# Reading a nanobody interface on a methyltransferase

A glutamate on one strand of the target, an S-adenosyl-L-methionine-dependent methyltransferase from Leotiomycetes, offers a negative charge beside a series of loops and a short helix. The binder facing it is a nanobody.

Target sequence: MEANMPILGMFPFATLKDQVEKEPERPFIVDVGGGKGQAMLAIETECPKFFGGNVILEDLPIVIDSLKSEDLPGIEPTVHDIFTLQPVKNAHVYFLRRLLHDFYNPVCLEILKNIVPAMGSVFF

Starting nanobody: QVQLVESGGGSVQPGESLRLSCQASGRGANLYKMAWYRQAPGKQRELVARITIEGFTGYGDSAWGRFTISRDNTRNTVYLQMTSLNVEDTAVYYCNGRARPAYLYDPNDAYWGRGTQVTVSS

Modelled complex:
């Protein structure tokens, strides 16, 4: 069910084109707990080549170590435990698709407390 | 600490190819992420290509399909193979490097080379 659910109609990522292009060194999207990157690959169809922006895919070492560069064009994997401080600062978007649905409220608050300090002037 | 030295720039005719190199040296020269940026006269600096130490790549709009980034981790060197060059590719090309994966937007984490000129003219 979740793997087949289209995400393109949930948030208009294409509207971020101009701001991403104006800040080429700023990370575009951080996919927090993003698994094998399927959500980012789906978003790329709406945002060709991610508008030149950097897309960071975060997960635990066992997931990240399984990834192949040929399967993830334009996507940069990095190891991150969602229960520790978010290391990528000031991205345009921090993507948490369905991550928070897997946890009850006190755990969700802990996850969000680790992301808020990394955020700049733009929310997702 | 880390010094980045570009080489391979020069003058070529439209349609020709050119290969840029950038070697990192000094303490910490095994940089996690290396990149090429370019700046043409009167234009904003733009990303050309980036590559992580593990081989994950990304390309800017102007480079797609024509340019290839690669790296040799044993020599701490990044390359940019440019093909099908046209006059709009005329720019100073800058090597960029970052020591850590998590700080892509932290200017204090970046090293920059002095640049190498690429000129495409008939």
């Amino acid at each position: 069910m979740e793997a087949n659910m289209p995400i393109l109609g949930m948030f208009p990522f294409a509207t971020l084109k101009d701001q991403v292009e104006k800040e080429p060194e700023r990370p575009f999207i951080v996919d927090v707990g993003g698994g094998k990157g399927q959500a980012m690959l789906a978003i790329e169809t709406e945002c060709p080549k991610f508008f030149g922006g950097n897309v960071i895919l975060e997960d635990l070492p066992i997931v990240i170590d399984s990834l192949k560069s040929e399967d993830l064009p334009g996507i940069e994997p990095t190891v991150h435990d969602i229960f520790t401080l978010q290391p990528v600062k000031n991205a345009h978007v921090y993507f948490l698709r369905r991550l928070l649905h897997d946890f009850y409220n006190p755990v969700c608050l802990e996850i969000l407390k680790n992301i808020v300090p990394a955020m700049g002037s733009v929310f997702f | 600490q880390v010094q980045l030295v570009e080489s391979g720039g020069g003058s070529v005719q439209p349609g020709e190819s050119l290969r840029l190199s950038c070697q990192a040296s000094g303490r910490g020269a095994n940089l996690y992420k290396m990149a090429w940026y370019r700046q043409a006269p009167g234009k904003q600096r733009e990303l050309v290509a980036r590559i992580t130490i593990e081989g994950f790549t990304g390309y800017g709009d102007s480079a797609w399909g024509r340019f290839t980034i690669s790296r040799d981790n044993t020599r701490n060197t990044v390359y940019l193979q440019m093909t099908s060059l046209n006059v709009e590719d005329t720019a100073v090309y800058y090597c960029n490097g970052r020591a850590r994966p998590a700080y892509l937007y932290d200017p204090n984490d970046a090293y920059w080379g002095r640049g190498t000129q690429v000129t495409v003219s008939s």

All structures and outcomes here are computed predictions, not measurements. Numbering runs sequentially along each chain, with no antibody scheme. Every swap is made in the nanobody, and each variant is compared with the reference, the best design so far.

At the start, the nanobody's Lys33 forms a salt bridge with that glutamate, target Glu76, while Tyr32 hydrogen-bonds to the backbone of target Pro77.

## CDR2 and its neighbors

What does Gly55Met do, where the CDR2 glycine only grazes target Ser69? It is predicted to be beneficial and becomes the reference. Methionine also just grazes Ser69, but the nanobody's Tyr32 gains a hydrogen bond to target Glu76. The benefit may be indirect, perhaps through a shift in the loop.

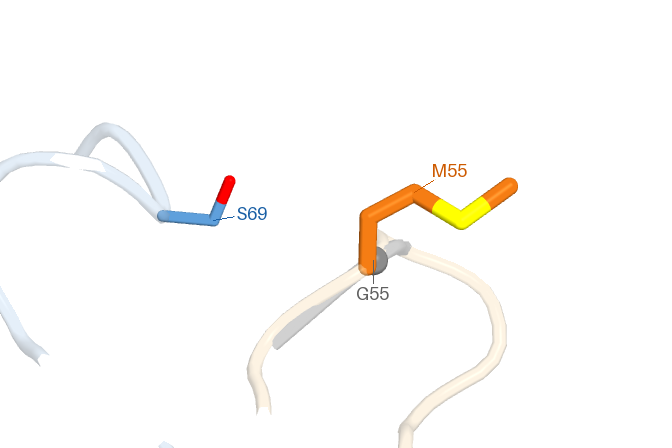
Gly55Met beside target Ser69, with the old residue in gray, the new side chain in orange and target residues in blue. The close-ups each come from a single predicted structure, whose polar contacts are dashed; the text follows the consensus of the predictions, so the two can differ.

How does Glu54Arg + Tyr103Ser fare, when Glu54 brushes target Ser69 and CDR3's Tyr103 brushes target Pro87 and Lys89? The pair outperforms in silico, and both swaps are carried forward. Arg54 hydrogen-bonds to the backbone of target Ile64 and Leu67, Ser103 has no steady contact, and the nanobody's Tyr105 stops packing against target Asn90. Arginine's reach toward backbone carbonyls is a plausible cause, though the swaps are not separated here.

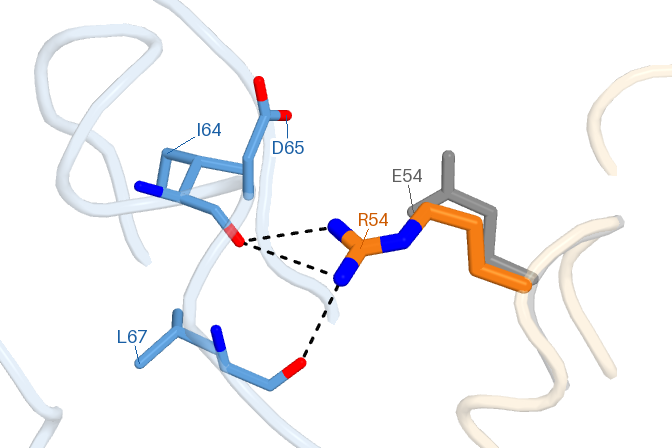
Glu54Arg with target Ile64, Asp65 and Leu67.

Arg50 hydrogen-bonds to the target's Gly53 backbone and to Asn54, against which it also packs, so what follows from Arg50Val? The swap is predicted to be strongly deleterious. No reliable binding pose emerges, probably because valine is short and its side chain cannot form hydrogen bonds.

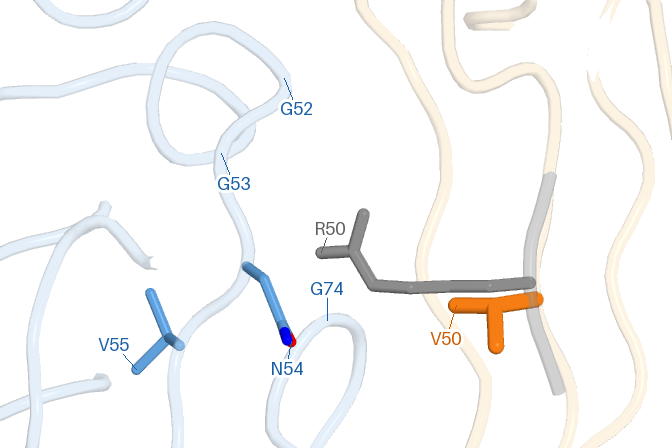
Arg50Val near target Gly53 and Asn54.

What about Arg50Met + Tyr105Leu, which changes that same arginine and a CDR3 tyrosine lightly touching target Lys89? This is expected to hurt badly. Met50 rests against target Glu76 and Leu105 against Lys89, while the nanobody loses Tyr32's bond to Glu76 and Ala102's packing on target Pro87. The new packing seems a poor substitute for the lost hydrogen bonds.

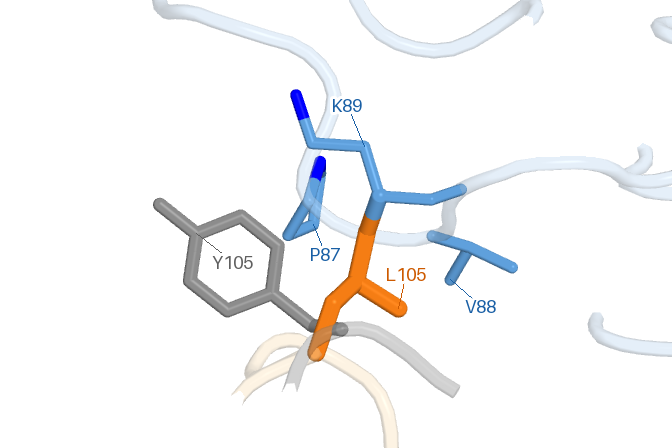
Tyr105Leu with target Pro87, Val88 and Lys89.

Arg54 bonds to the target backbone and Met55 skims target Ser69; how does Arg54Asn + Met55Gly compare? It underperforms in silico. Asn54 makes no steady contact, and Gly55 still skims Ser69. In the framework, Trp112 gains packing against target Glu25 and Asp61 is no longer close to the like-charged target Glu21. These apparent gains seem not to offset losing the arginine and methionine.

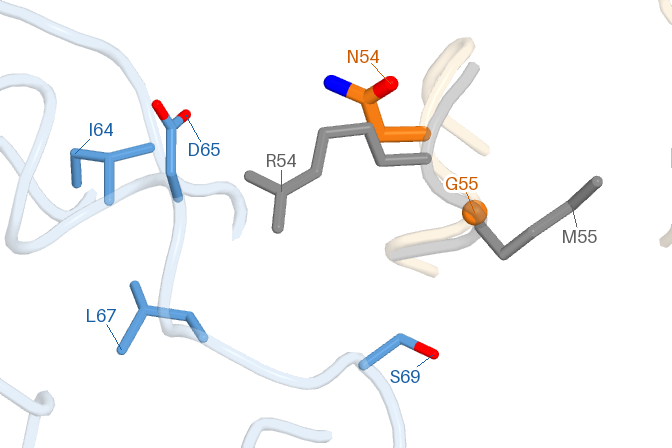
Arg54Asn + Met55Gly with target Ile64, Asp65, Leu67 and Ser69.

What happens with Phe56Glu, given that the ring lies against target Leu67, Lys68, Ser69, Leu72 and Pro77? It is predicted to diminish binding sharply. The variant has no dependable pose, likely because a charged carboxylate suits this partly hydrophobic patch poorly.

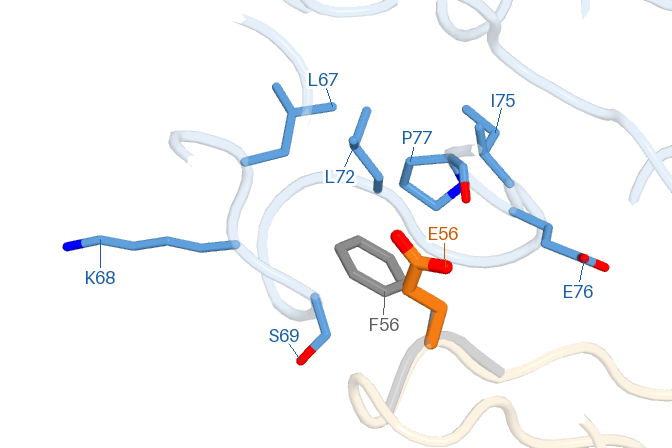
Phe56Glu, laid onto the earlier design's pose, near target Leu67, Leu72 and Pro77.

And Thr52Asp, at a threonine that packs against target Glu76? This swap is predicted to be deleterious. Asp52 only brushes Glu76 and Pro77, and the nanobody loses Tyr32's bond to Glu76 and Ala102's contact with target Pro87. Repulsion between the two carboxylates is a reasonable explanation.

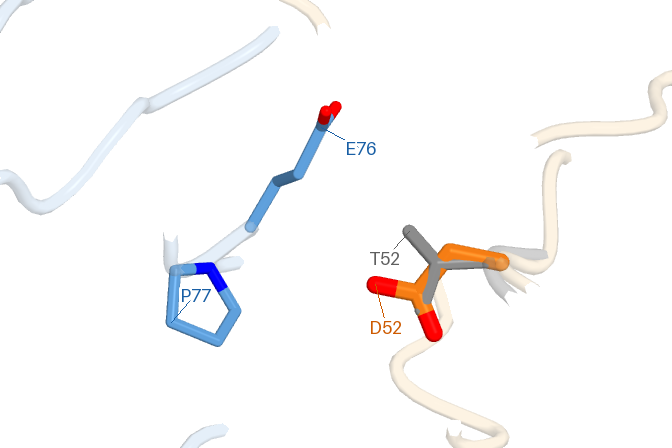
Thr52Asp with target Glu76 and Pro77.

## The target's loops and helix

How does Arg50Tyr + Arg54Leu turn out, with the first arginine bonded to target Gly53 and Asn54 and the second to Ile64 and Leu67? It underperforms by a wide margin in silico. No convincing pose is found. Removing both sets of hydrogen bonds probably matters, but their shares cannot be separated.

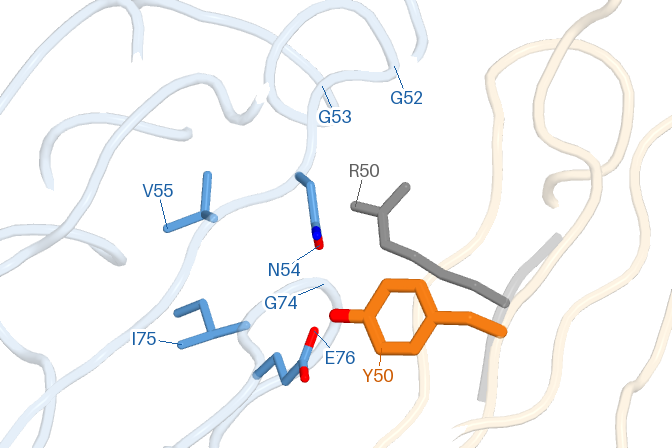
Arg50Tyr near target Gly53, Asn54 and Glu76.

Consider Arg54Leu + Pro101Asn: what comes of replacing the backbone-bonded arginine along with a CDR3 proline that grazes target Glu76 and Thr78? A large drop in binding is predicted. The pose is again unresolved. Leucine's side chain cannot donate hydrogen bonds, and losing proline may loosen CDR3, so either could contribute.

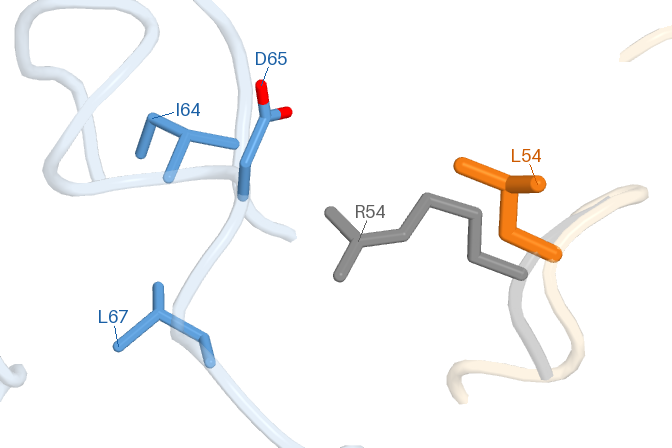
Arg54Leu with target Ile64, Asp65 and Leu67.

Where does Arg54Tyr + Leu104Met land, changing that arginine and a CDR3 leucine that just reaches target Lys89? It is expected to hurt. Tyr54 merely brushes target Ser69, Met104 has no steady contact, and framework Arg45 loses its salt bridge to target Glu25. The ring apparently cannot reproduce arginine's backbone bonds.

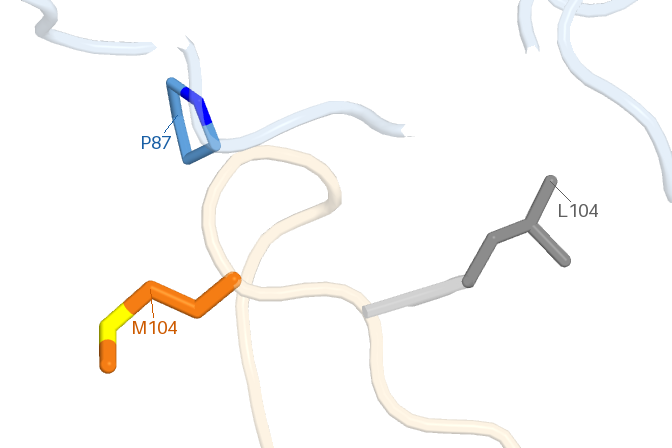
Leu104Met near target Pro87, with the old binder laid onto the new pose.

Thr52 sits against target Glu76 and Phe56 against the patch around target Leu72, so what does Thr52Arg + Phe56Tyr do? The combination is predicted to be severely deleterious. Without a trustworthy pose, there are no contacts to explain it. Arginine could be too bulky despite its complementary charge, or tyrosine's hydroxyl could fit poorly.

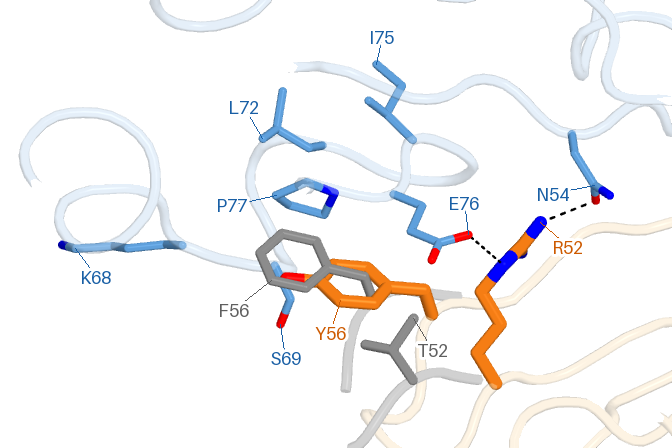
Thr52Arg + Phe56Tyr near target Leu72, Glu76 and Pro77.

What is the effect of Arg54Lys + Tyr59Phe, where the arginine holds the target backbone and the tyrosine grazes target Gly52? The pair is predicted to diminish binding. Lys54 trades the backbone bonds for a salt bridge with target Asp65, and Phe59 still grazes Gly52. Positive charge alone may be insufficient at position 54, although the second swap clouds that inference.

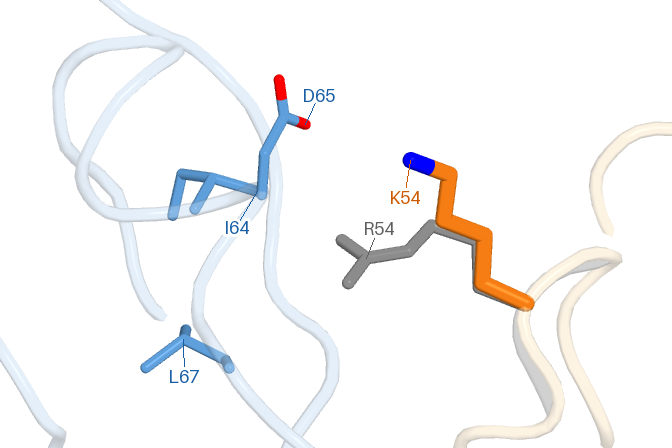
Arg54Lys with target Ile64, Asp65 and Leu67.

## Around the target's strands

In CDR3, Ala102 packs against target Pro87 and Asn108 has no steady contact; what does Ala102Pro + Asn108Asp bring? It is predicted to boost binding and becomes the reference. Pro102 packs against target Ile56, Asp108 remains without a steady partner, and the nanobody's Tyr32 loses its bond to the target's Pro77 backbone. Proline may stiffen the loop against a hydrophobic surface, but neither swap is tested alone.

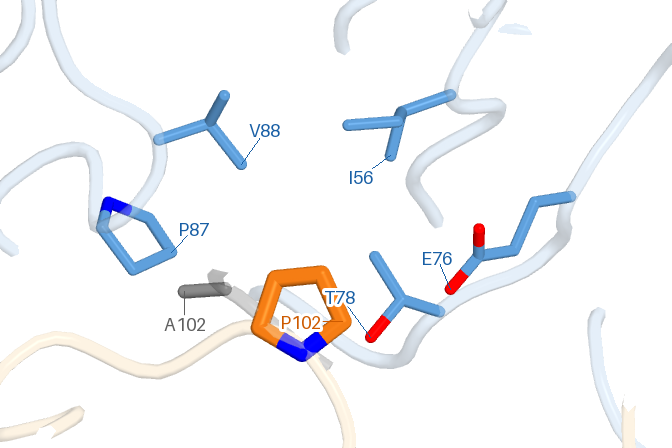
Ala102Pro near target Ile56, Thr78 and Pro87.

What about Tyr32Arg in CDR1, where tyrosine both packs against and hydrogen-bonds to target Glu76? The variant underperforms in silico. Arg32 forms a salt bridge with Glu76, but the packing is gone. With the nanobody's Lys33 already pairing with that charge, the ring may be worth more than another cation.

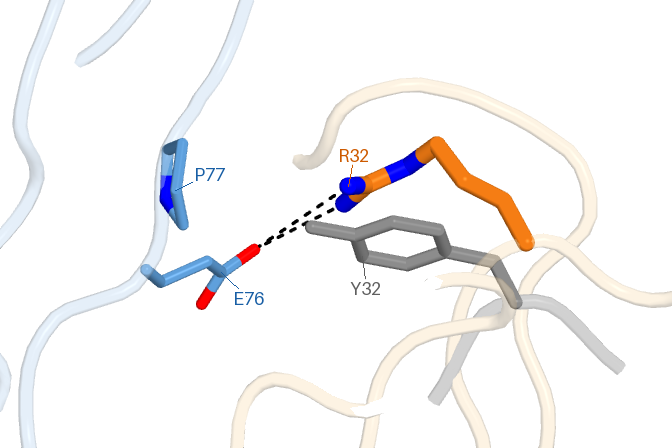
Tyr32Arg with target Glu76 and Pro77.

How does Arg54Asn fare alone, replacing the side chain bonded to the backbone of target Ile64 and Leu67? It is expected to hurt. Asn54 only skims target Ser69, presumably too short to make the same bonds. This variant isolates the contribution of Arg54.

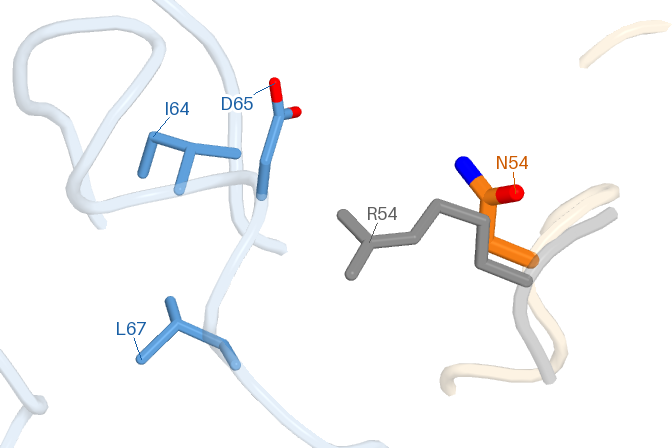
Arg54Asn with target Ile64, Asp65 and Leu67.

Lys33 packs and pairs with target Glu76, while Arg50 bonds to target Gly53 and Asn54; what results from Lys33Thr + Arg50Gly? The pair is predicted to be highly deleterious. No credible pose remains. Since replacing Arg50 alone with valine is similarly damaging, this says little about Lys33 itself.

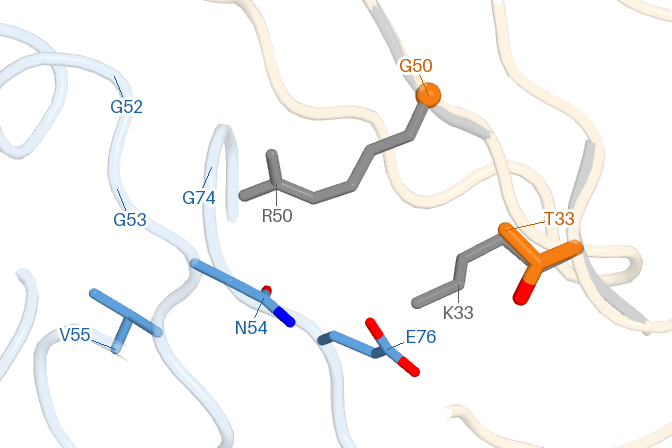
Lys33Thr + Arg50Gly, laid onto the earlier design's pose, near target Gly53, Asn54 and Glu76.

## What this target wants

The best design carries Glu54Arg + Gly55Met + Ala102Pro + Tyr103Ser + Asn108Asp. It far outperforms the start in silico, though its modelled interface is only moderately certain.

Best nanobody: QVQLVESGGGSVQPGESLRLSCQASGRGANLYKMAWYRQAPGKQRELVARITIRMFTGYGDSAWGRFTISRDNTRNTVYLQMTSLNVEDTAVYYCNGRARPPSLYDPDDAYWGRGTQVTVSS

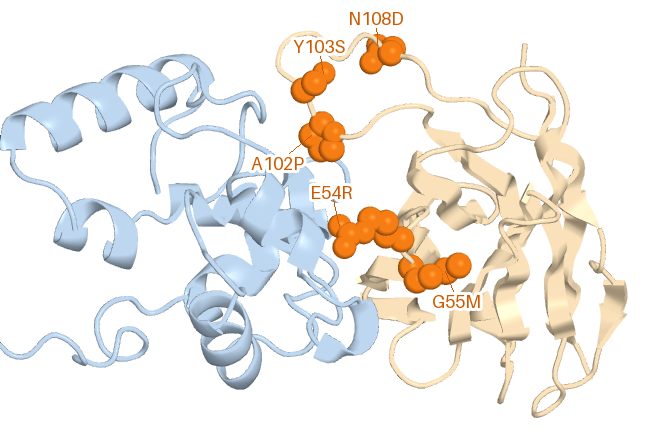
The whole final complex, with the target in pale blue, the nanobody in pale orange and side chains that differ from the start as orange spheres.

The predictions favor an interface carried largely by CDR2. It uses Arg50 to hydrogen-bond with target Gly53 and Asn54, Arg54 to reach the backbone of target Ile64 and Leu67, and Phe56 to cover the patch around target Leu72 and Pro77. The nanobody's Thr57 adds a backbone-to-backbone bond with target Gly74, though it is never varied.

Around target Glu76, the favored arrangement is the nanobody's aromatic Tyr32, small neutral Thr52 and positive Lys33. Met55 helps without an evident direct contact to explain it, and Pro102 against target Ile56 belongs to a favorable pair of swaps.

The predictions argue against acidic side chains at nanobody positions 52 and 56, and against every tested replacement of Arg50 or Arg54. They also caution against giving up packing or backbone hydrogen bonds merely to gain a salt bridge.